# Designing a minibinder against SecB, variant by variant

The target is Pseudomonas SecB, a chaperone that keeps proteins unfolded for export. The site combines a helical surface with neighbouring strands and loops.

Target sequence: MKINIIDSRVTELYFSPSKIDGSTEEMNESLKGSATFKARVEFSEKNFFVVFALTLHLDEEVVIKLGYKSRFETDNEIDEEFKSSNFPYVNAPAIAYPFLRAFVANITLSSGYAPVMLPSVNFVAMKDKVMAESGR

Starting binder, 72 residues: MEFPAGDALTWEQILELFAELDEIAFRIQFRAAGKSDEDVERVLRMNREFQRSGKYYVDPETGEIRPRSEKQ

Computed backbone of the complex, before any changes:
């Protein structure tokens, strides 16, 4: 089976950079345990989707809430063997994540702030969580 | 981009995949947003410094982005 990443879409975007005042904190420094990242997978015939959710808080206020959905296309019908494999829950999230990272950096920079850089993710270690979030 | 199904990935292979795709993703998205070549290269240098710093990680059990304790 051959798999292509095709496109990505924003499904939700909330960006409200409440005060990051002259106390010299940059957007990246607000990541200190105030951000959460989730991933799940959806399947439909010859497509599957990696769905990311990112929430960033500064203090008690939500600064970013982002839904980001990446579409993958297969050359054959998706069967239960594929849905039970590692590819949709490890490889595909790992492939799609760099694009989410770039999007977040882009929108924060384009909004007039220092770019927010998301850290790398150990999708091998996160596999069980991704499967559970996908109903598997 | 095209990928073969069924590959088993180690943590090291995930890092290699990120290294290959990360700057490609930045170049594509920043250029589509109309950023100059100079701005793209500046952001890529910032990204390399961020990645090299190891300041943050994602807790695989909670999804929380956490700082590494030795950074201030």
């Amino acid at each position: 089976m051959k798999i292509n990443i095709i496109d990505s879409r924003v499904t939700e975007l909330y960006f409200s950079p409440s005060k990051i005042d002259g106390s010299t904190e940059e957007m990246n420094e607000s990541l200190k345990g105030s951000a959460t990242f989730k991933a799940r997978v959806e399947f439909s015939e010859k497509n599957f989707f990696v769905v990311f959710a990112l929430t960033l808080h500064l203090d008690e206020e939500v600064v970013i809430k982002l839904g980001y959905k990446s579409r993958f296309e297969t050359d054959n019908e998706i069967d239960e063997e594929f849905k039970s494999s590692n590819f949709p829950y490890v490889n595909a999230p790992a492939i799609a994540y760099p694009f989410l990272r770039a999007f977040v950096a882009n929108i924060t920079l384009s909004s007039g702030y220092a770019p927010v850089m998301l850290p790398s993710v150990n999708f091998v270690a996160m596999k069980d969580k991704v499967m559970a979030e996908s109903g598997r | 981009m095209e990928f073969p199904a069924g590959d088993a990935l180690t943590w090291e292979q995930i890092l290699e995949l990120f290294a290959e795709l990360d700057e490609i993703a930045f170049r594509i998205q920043f250029r589509a947003a109309g950023k100059s070549d100079e701005d793209v290269e500046r952001v890529l240098r910032m990204n390399r410094e961020f990645q090299r710093s190891g300041k943050y990680y994602v807790d695989p059990e909670t999804g929380e982005i956490r700082p590494r304790s030795e950074k201030q």

Every structure here, and every gain, loss or tie, is computed rather than measured. Each variant is compared with the incumbent, the best design so far. Mutations are always in the binder, and the residues they contact are the target's.

## p.Asp7Asn and p.Asn47Pro

Q: Binder Asp7, in a loop, grazes Asn91; Asn47, in the second helix, hydrogen-bonds to Arg101 and touches Met117. How do asparagine and proline fare?

A: The result is a predicted loss. Asn7 makes a backbone hydrogen bond to Asn91, but Pro47 has no stable contact, and binder Phe50 leaves Met117, Leu118 and Pro119. Proline may distort the helix, though neither mutation is tested alone.

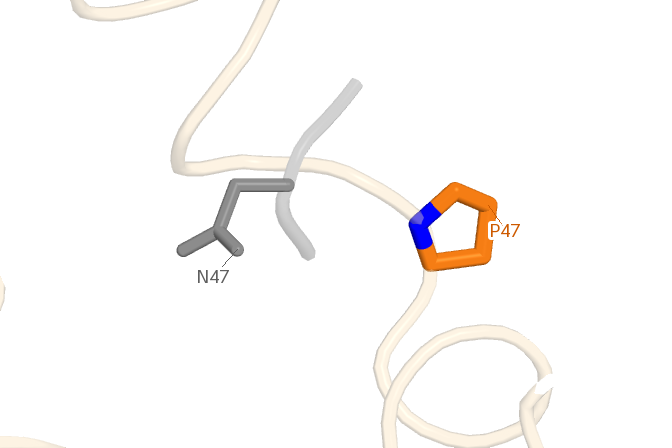
Close-up of p.Asn47Pro, old side chain gray and new orange, with no target residue (otherwise blue) near enough to draw. Only one of the repeated predictions is pictured each time, with dashes for its possible hydrogen bonds; some don't hold up in repeat predictions, and the text doesn't count them.

## p.Phe50Leu and p.Tyr57Val

Q: Binder Phe50, in the second helix, covers Met117, Leu118 and Pro119, while strand residue Tyr57 brushes Pro119. What if both shrink?

A: A large predicted loss follows. Val57 still brushes Pro119, but Leu50 reaches only Met117. This hydrophobic loop probably needs the broad ring, although Tyr57 may also matter.

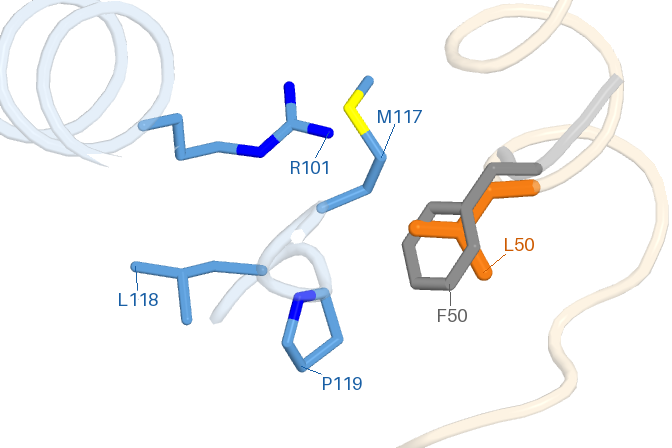
p.Phe50Leu beside target Arg101, Met117, Leu118 and Pro119.

## p.Phe3Gly

Q: Binder Phe3 pairs its strand backbone with Ile3 and rests on Phe87 and Ile95. What does removing its side chain do?

A: The prediction hardly moves. Gly3 has no lasting contact, and binder Met1 lets go of Ile5 and Phe99, so this end may contribute little.

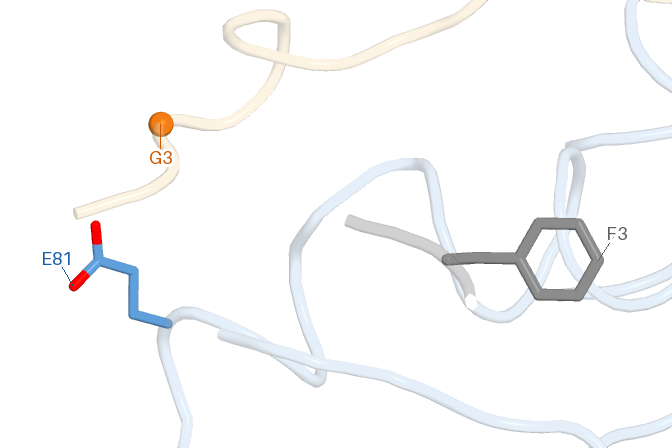
p.Phe3Gly with target Glu81.

## p.Asp22Glu

Q: Binder Asp22, in the first helix, forms a salt bridge with Arg101. Does a longer acid matter?

A: No real change is predicted. Glu22 keeps the bridge and touches Pro98, suggesting that either length can reach the flexible arginine.

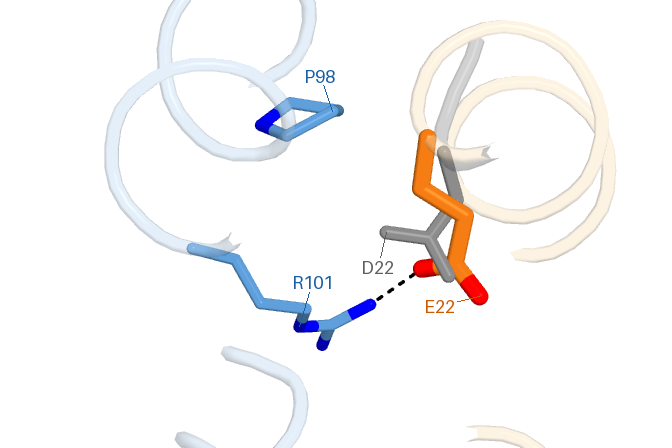
p.Asp22Glu near target Pro98 and Arg101.

## p.Phe26Asn and p.Gln29Ser

Q: In the binder's first helix, Phe26 lies against Arg101, Ala102, Ala105 and Met117; Gln29 hydrogen-bonds to Tyr68 and the backbone of Phe99 and Phe103. What do smaller, polar residues do?

A: They give a predicted tie. Asn26 touches only Ala102, while Ser29 hydrogen-bonds to Asn106, perhaps compensating.

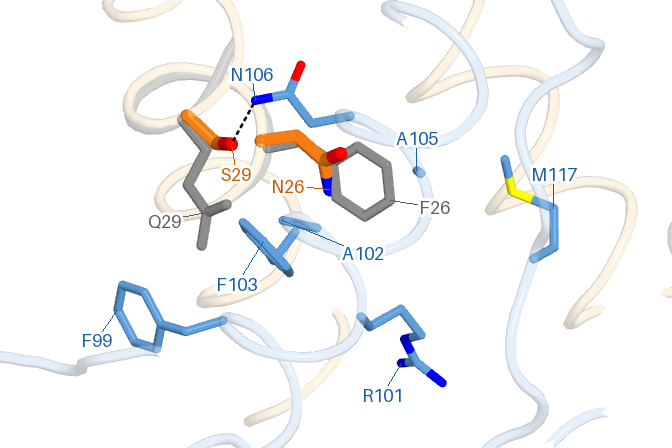
p.Phe26Asn and p.Gln29Ser facing target Phe99, Arg101, Ala102, Phe103 and Asn106.

## p.Phe3Met

Q: Can methionine replace binder Phe3 against Phe87 and Ile95?

A: It is predicted to be neutral. Met3 retains that packing and the pairing with Ile3, though glycine already suggested an undemanding position.

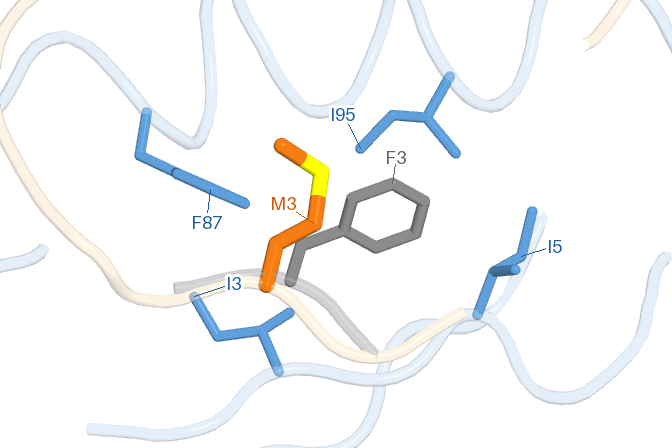
p.Phe3Met among target Ile3, Ile5, Phe87 and Ile95.

## p.Leu17Phe

Q: Binder Leu17, in the first helix, sits against Ala94 and Ile95. What does an aromatic ring bring?

A: It brings a predicted loss. Phe17 holds no consistent target contact, probably because the rigid ring fits poorly where the helices meet.

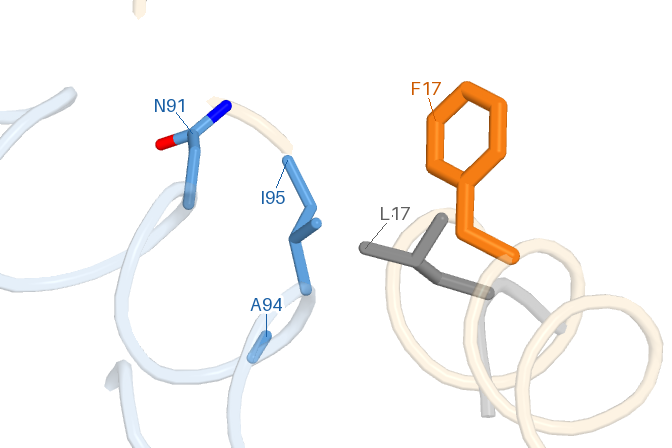
p.Leu17Phe by target Asn91, Ala94 and Ile95.

## p.Pro60Val

Q: Binder Pro60, in a loop, touches Ala125 and Met126. How does valine compare?

A: The computed outcome is level. Val60 touches the same residues, so a small nonpolar group seems sufficient.

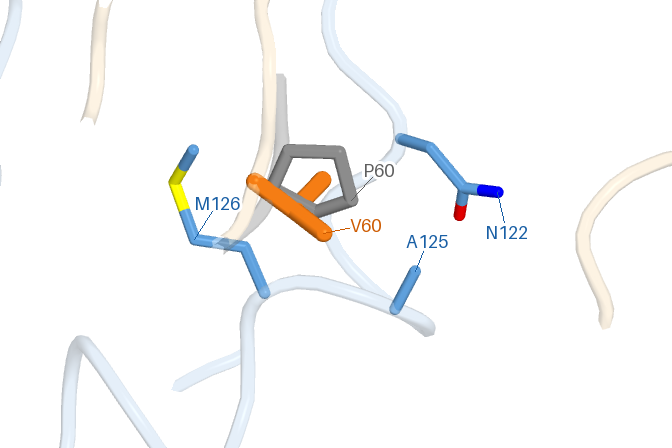
p.Pro60Val near target Asn122, Ala125 and Met126.

## p.Ala25Val and p.Phe26Met

Q: Binder Ala25 meets Pro98 and Phe99, and Phe26 spans Arg101, Ala102, Ala105 and Met117. What if one grows and the other loses its ring?

A: Neither gain nor loss is predicted. Val25 keeps alanine's partners, and Met26 retains only Ala102. Again, the ring appears dispensable.

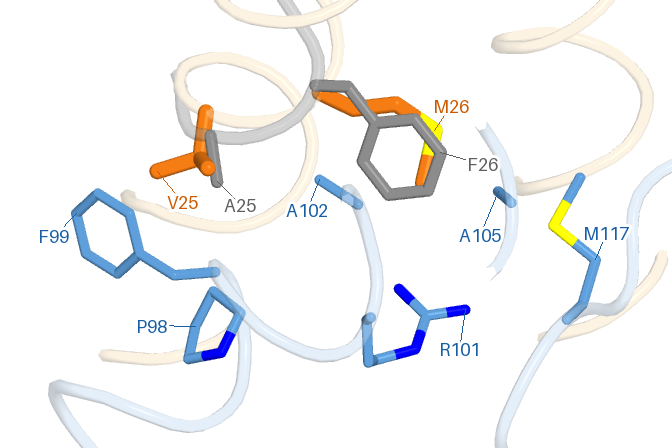
p.Ala25Val and p.Phe26Met opposite target Pro98, Phe99, Arg101 and Ala102.

## p.Trp11Phe and p.Lys35Ser

Q: Binder Trp11, early in the first helix, leans on Val121 and Asn122; loop residue Lys35 hydrogen-bonds to Ser110. What happens when both get smaller?

A: The prediction stays about even. Phe11 keeps only Asn122 and Ser35 makes no persistent contact, so the original interactions may be worth little.

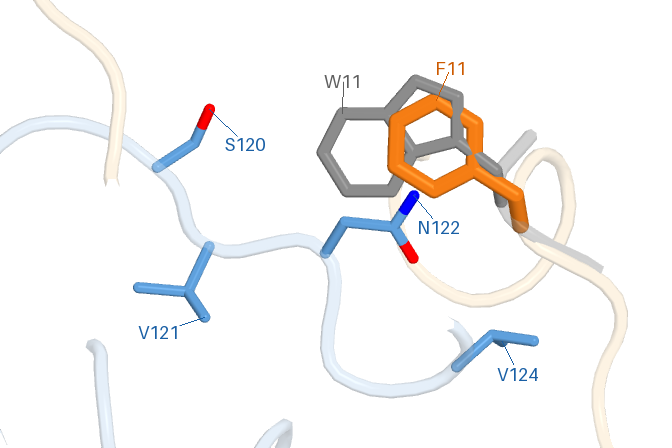
p.Trp11Phe beside target Ser120, Val121, Asn122 and Val124.

## p.Trp11Glu and p.Lys35Phe

Q: What if binder Trp11, on Val121 and Asn122, becomes acidic, while Lys35, bonded to Ser110, becomes aromatic?

A: This is a predicted gain, and the variant becomes the incumbent. Glu11 hydrogen-bonds to Asn122 and touches Val124, Phe35 packs against Leu109 and Ser110, and binder Gln29 adds a backbone hydrogen bond to Asn106. A polar partner plausibly suits asparagine, as a ring suits leucine, but the credit cannot be divided.

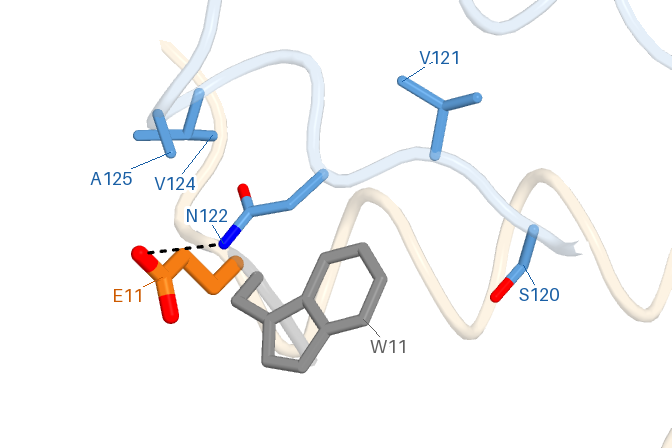
p.Trp11Glu beside target Val121, Asn122, Val124 and Ala125.

## p.Asn47Tyr

Q: Binder Asn47 hydrogen-bonds to Arg101 and touches Met117. How does tyrosine do?

A: It matches the incumbent in the prediction. Tyr47 preserves both interactions and also lies against Arg101. Bulk is tolerated, consistent with proline troubling the backbone.

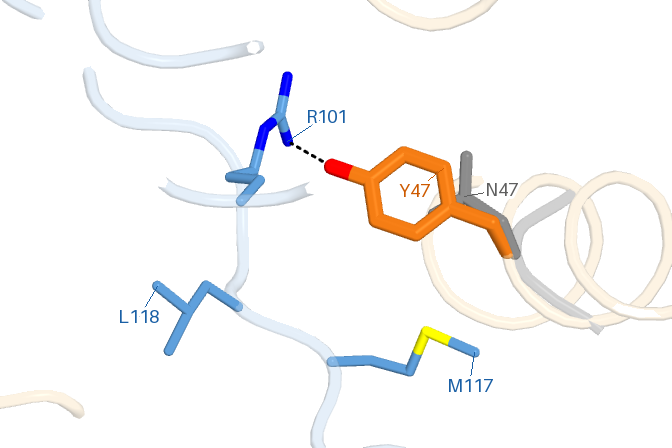
p.Asn47Tyr with target Arg101, Met117 and Leu118.

## p.Tyr57Met

Q: Binder Tyr57 only skims Pro119. What does methionine change?

A: Very little, by prediction. Met57 skims it too. The ring seems unnecessary here, which points toward p.Phe50Leu in the earlier large loss, although valine alone remains untested.

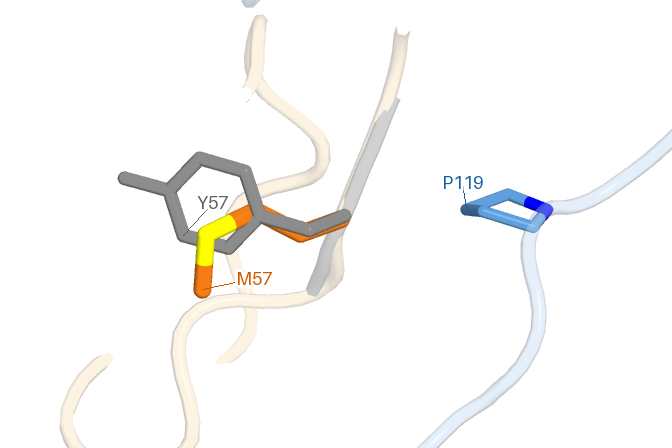
p.Tyr57Met next to target Pro119.

## p.Val58Trp

Q: Binder Val58, in a strand, contacts Val121. What follows from a much larger side chain?

A: A predicted draw follows. Trp58 packs against Ala35, Thr36, Phe37, Leu54, Leu118, Pro119 and Val121, and hydrogen-bonds to Tyr97 and the Pro119 backbone. The contacts do not explain why this brings no benefit.

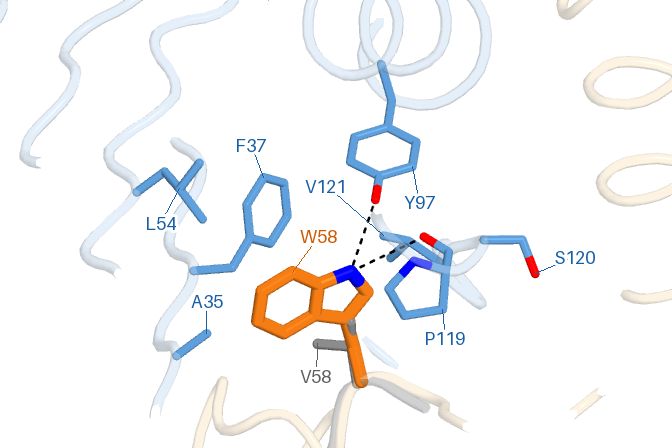
p.Val58Trp amid target Ala35, Phe37, Leu54, Tyr97, Pro119 and Val121.

## p.Ala8Pro

Q: Binder Ala8, in a loop, touches Asn86. How does proline fare here?

A: The predicted effect is negligible. Pro8 keeps the contact, and loops generally accommodate proline more readily than mid-helix positions do.

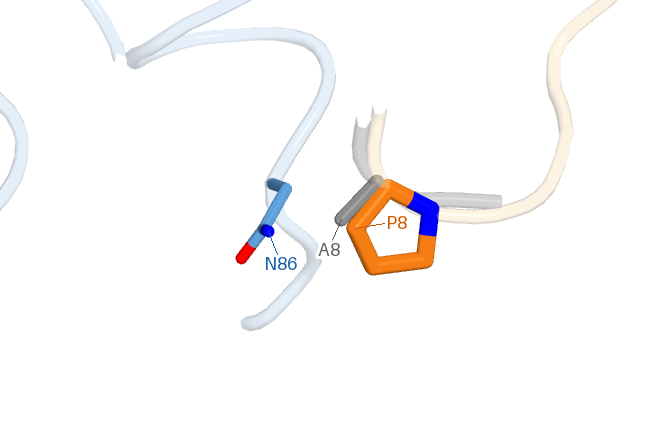
p.Ala8Pro against target Asn86.

## p.Phe18Leu

Q: Binder Phe18, in the first helix, contacts Tyr97, Pro98, Arg101 and Ser120. What does leucine do?

A: The variant comes out even in the prediction. Leu18 trades Arg101 for Ala94, apparently replacing one nonpolar fit with a comparable one.

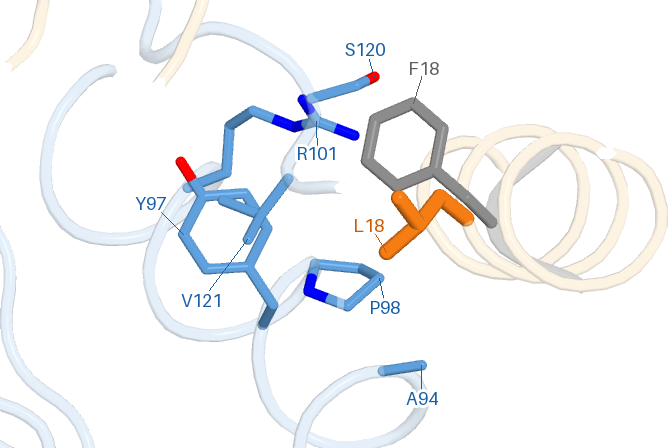
p.Phe18Leu among target Ala94, Tyr97, Pro98, Arg101 and Ser120.

## p.Phe18Gln

Q: What if binder Phe18, amid Tyr97, Pro98, Arg101 and Ser120, becomes polar glutamine?

A: A predicted gain makes this the new incumbent. Gln18 packs against Ala94, Pro98 and Phe123, and hydrogen-bonds to Arg101 and the Val121 backbone. Since similarly sized leucine only tied, the likely advantage is an amide that satisfies polar groups beyond a hydrocarbon's ability.

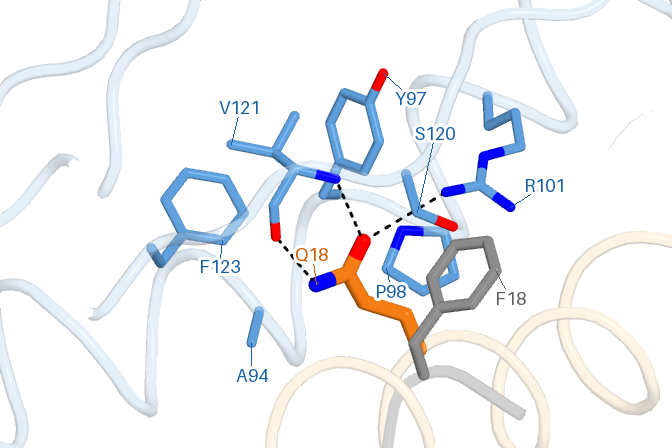
p.Phe18Gln among target Ala94, Pro98, Arg101, Val121 and Phe123.

## p.Glu11Ala and p.Pro67Asp

Q: Binder Glu11 hydrogen-bonds to Asn122 and touches Val124; strand residue Pro67 rests on Lys32. How do alanine and aspartate compare?

A: The predicted standing is unchanged. Ala11 keeps only Val124, and Asp67 still touches Lys32. The glutamate's hydrogen bond looks inessential, unless the other mutation masks its removal.

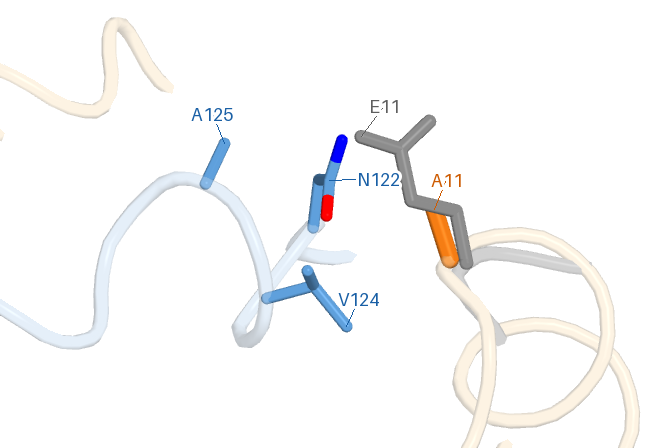
p.Glu11Ala near target Asn122, Val124 and Ala125.

## p.Glu64Asp

Q: Binder Glu64, in a strand, has only glancing contact with Ala35 and Thr36. Does shortening it matter?

A: No difference of note is predicted. Asp64 is just as peripheral, which probably explains the tie.

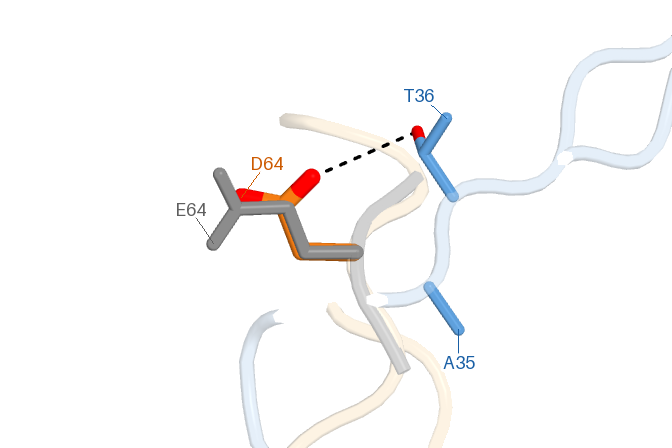
p.Glu64Asp alongside target Ala35 and Thr36.

## What the predictions favor

The best design carries p.Trp11Glu, p.Phe18Gln and p.Lys35Phe. It shows a large predicted gain over the start, with a confidently modelled interface.

Final binder: MEFPAGDALTEEQILELQAELDEIAFRIQFRAAGFSDEDVERVLRMNREFQRSGKYYVDPETGEIRPRSEKQ

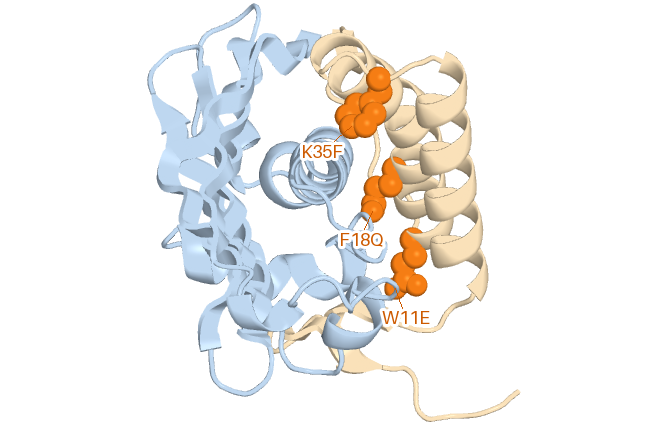
The final complex, target pale blue and binder pale orange, with mutated side chains as orange spheres.

Along the target's helical surface, the predictions favor leucine at binder position 17, against Ile95, and glutamine at 18, bonding to Arg101 and the Val121 backbone. Either acid serves at 22. Binder Glu11 and Phe35 help as a pair, though position 11 also appears to accept alanine.

On the target loop from Met117 to Pro119, they favor keeping the ring of binder Phe50. The modelled interface also retains backbone pairing from binder Gly63 and Ile65 to target Phe37 and Ala35. Binder positions 3, 8, 26, 57, 58, 60 and 64 tolerate substitution, and extra contacts alone promise no gain.

The changes to avoid in the binder are phenylalanine at 17 and, judging from paired mutations, proline at 47 and a smaller side chain at 50.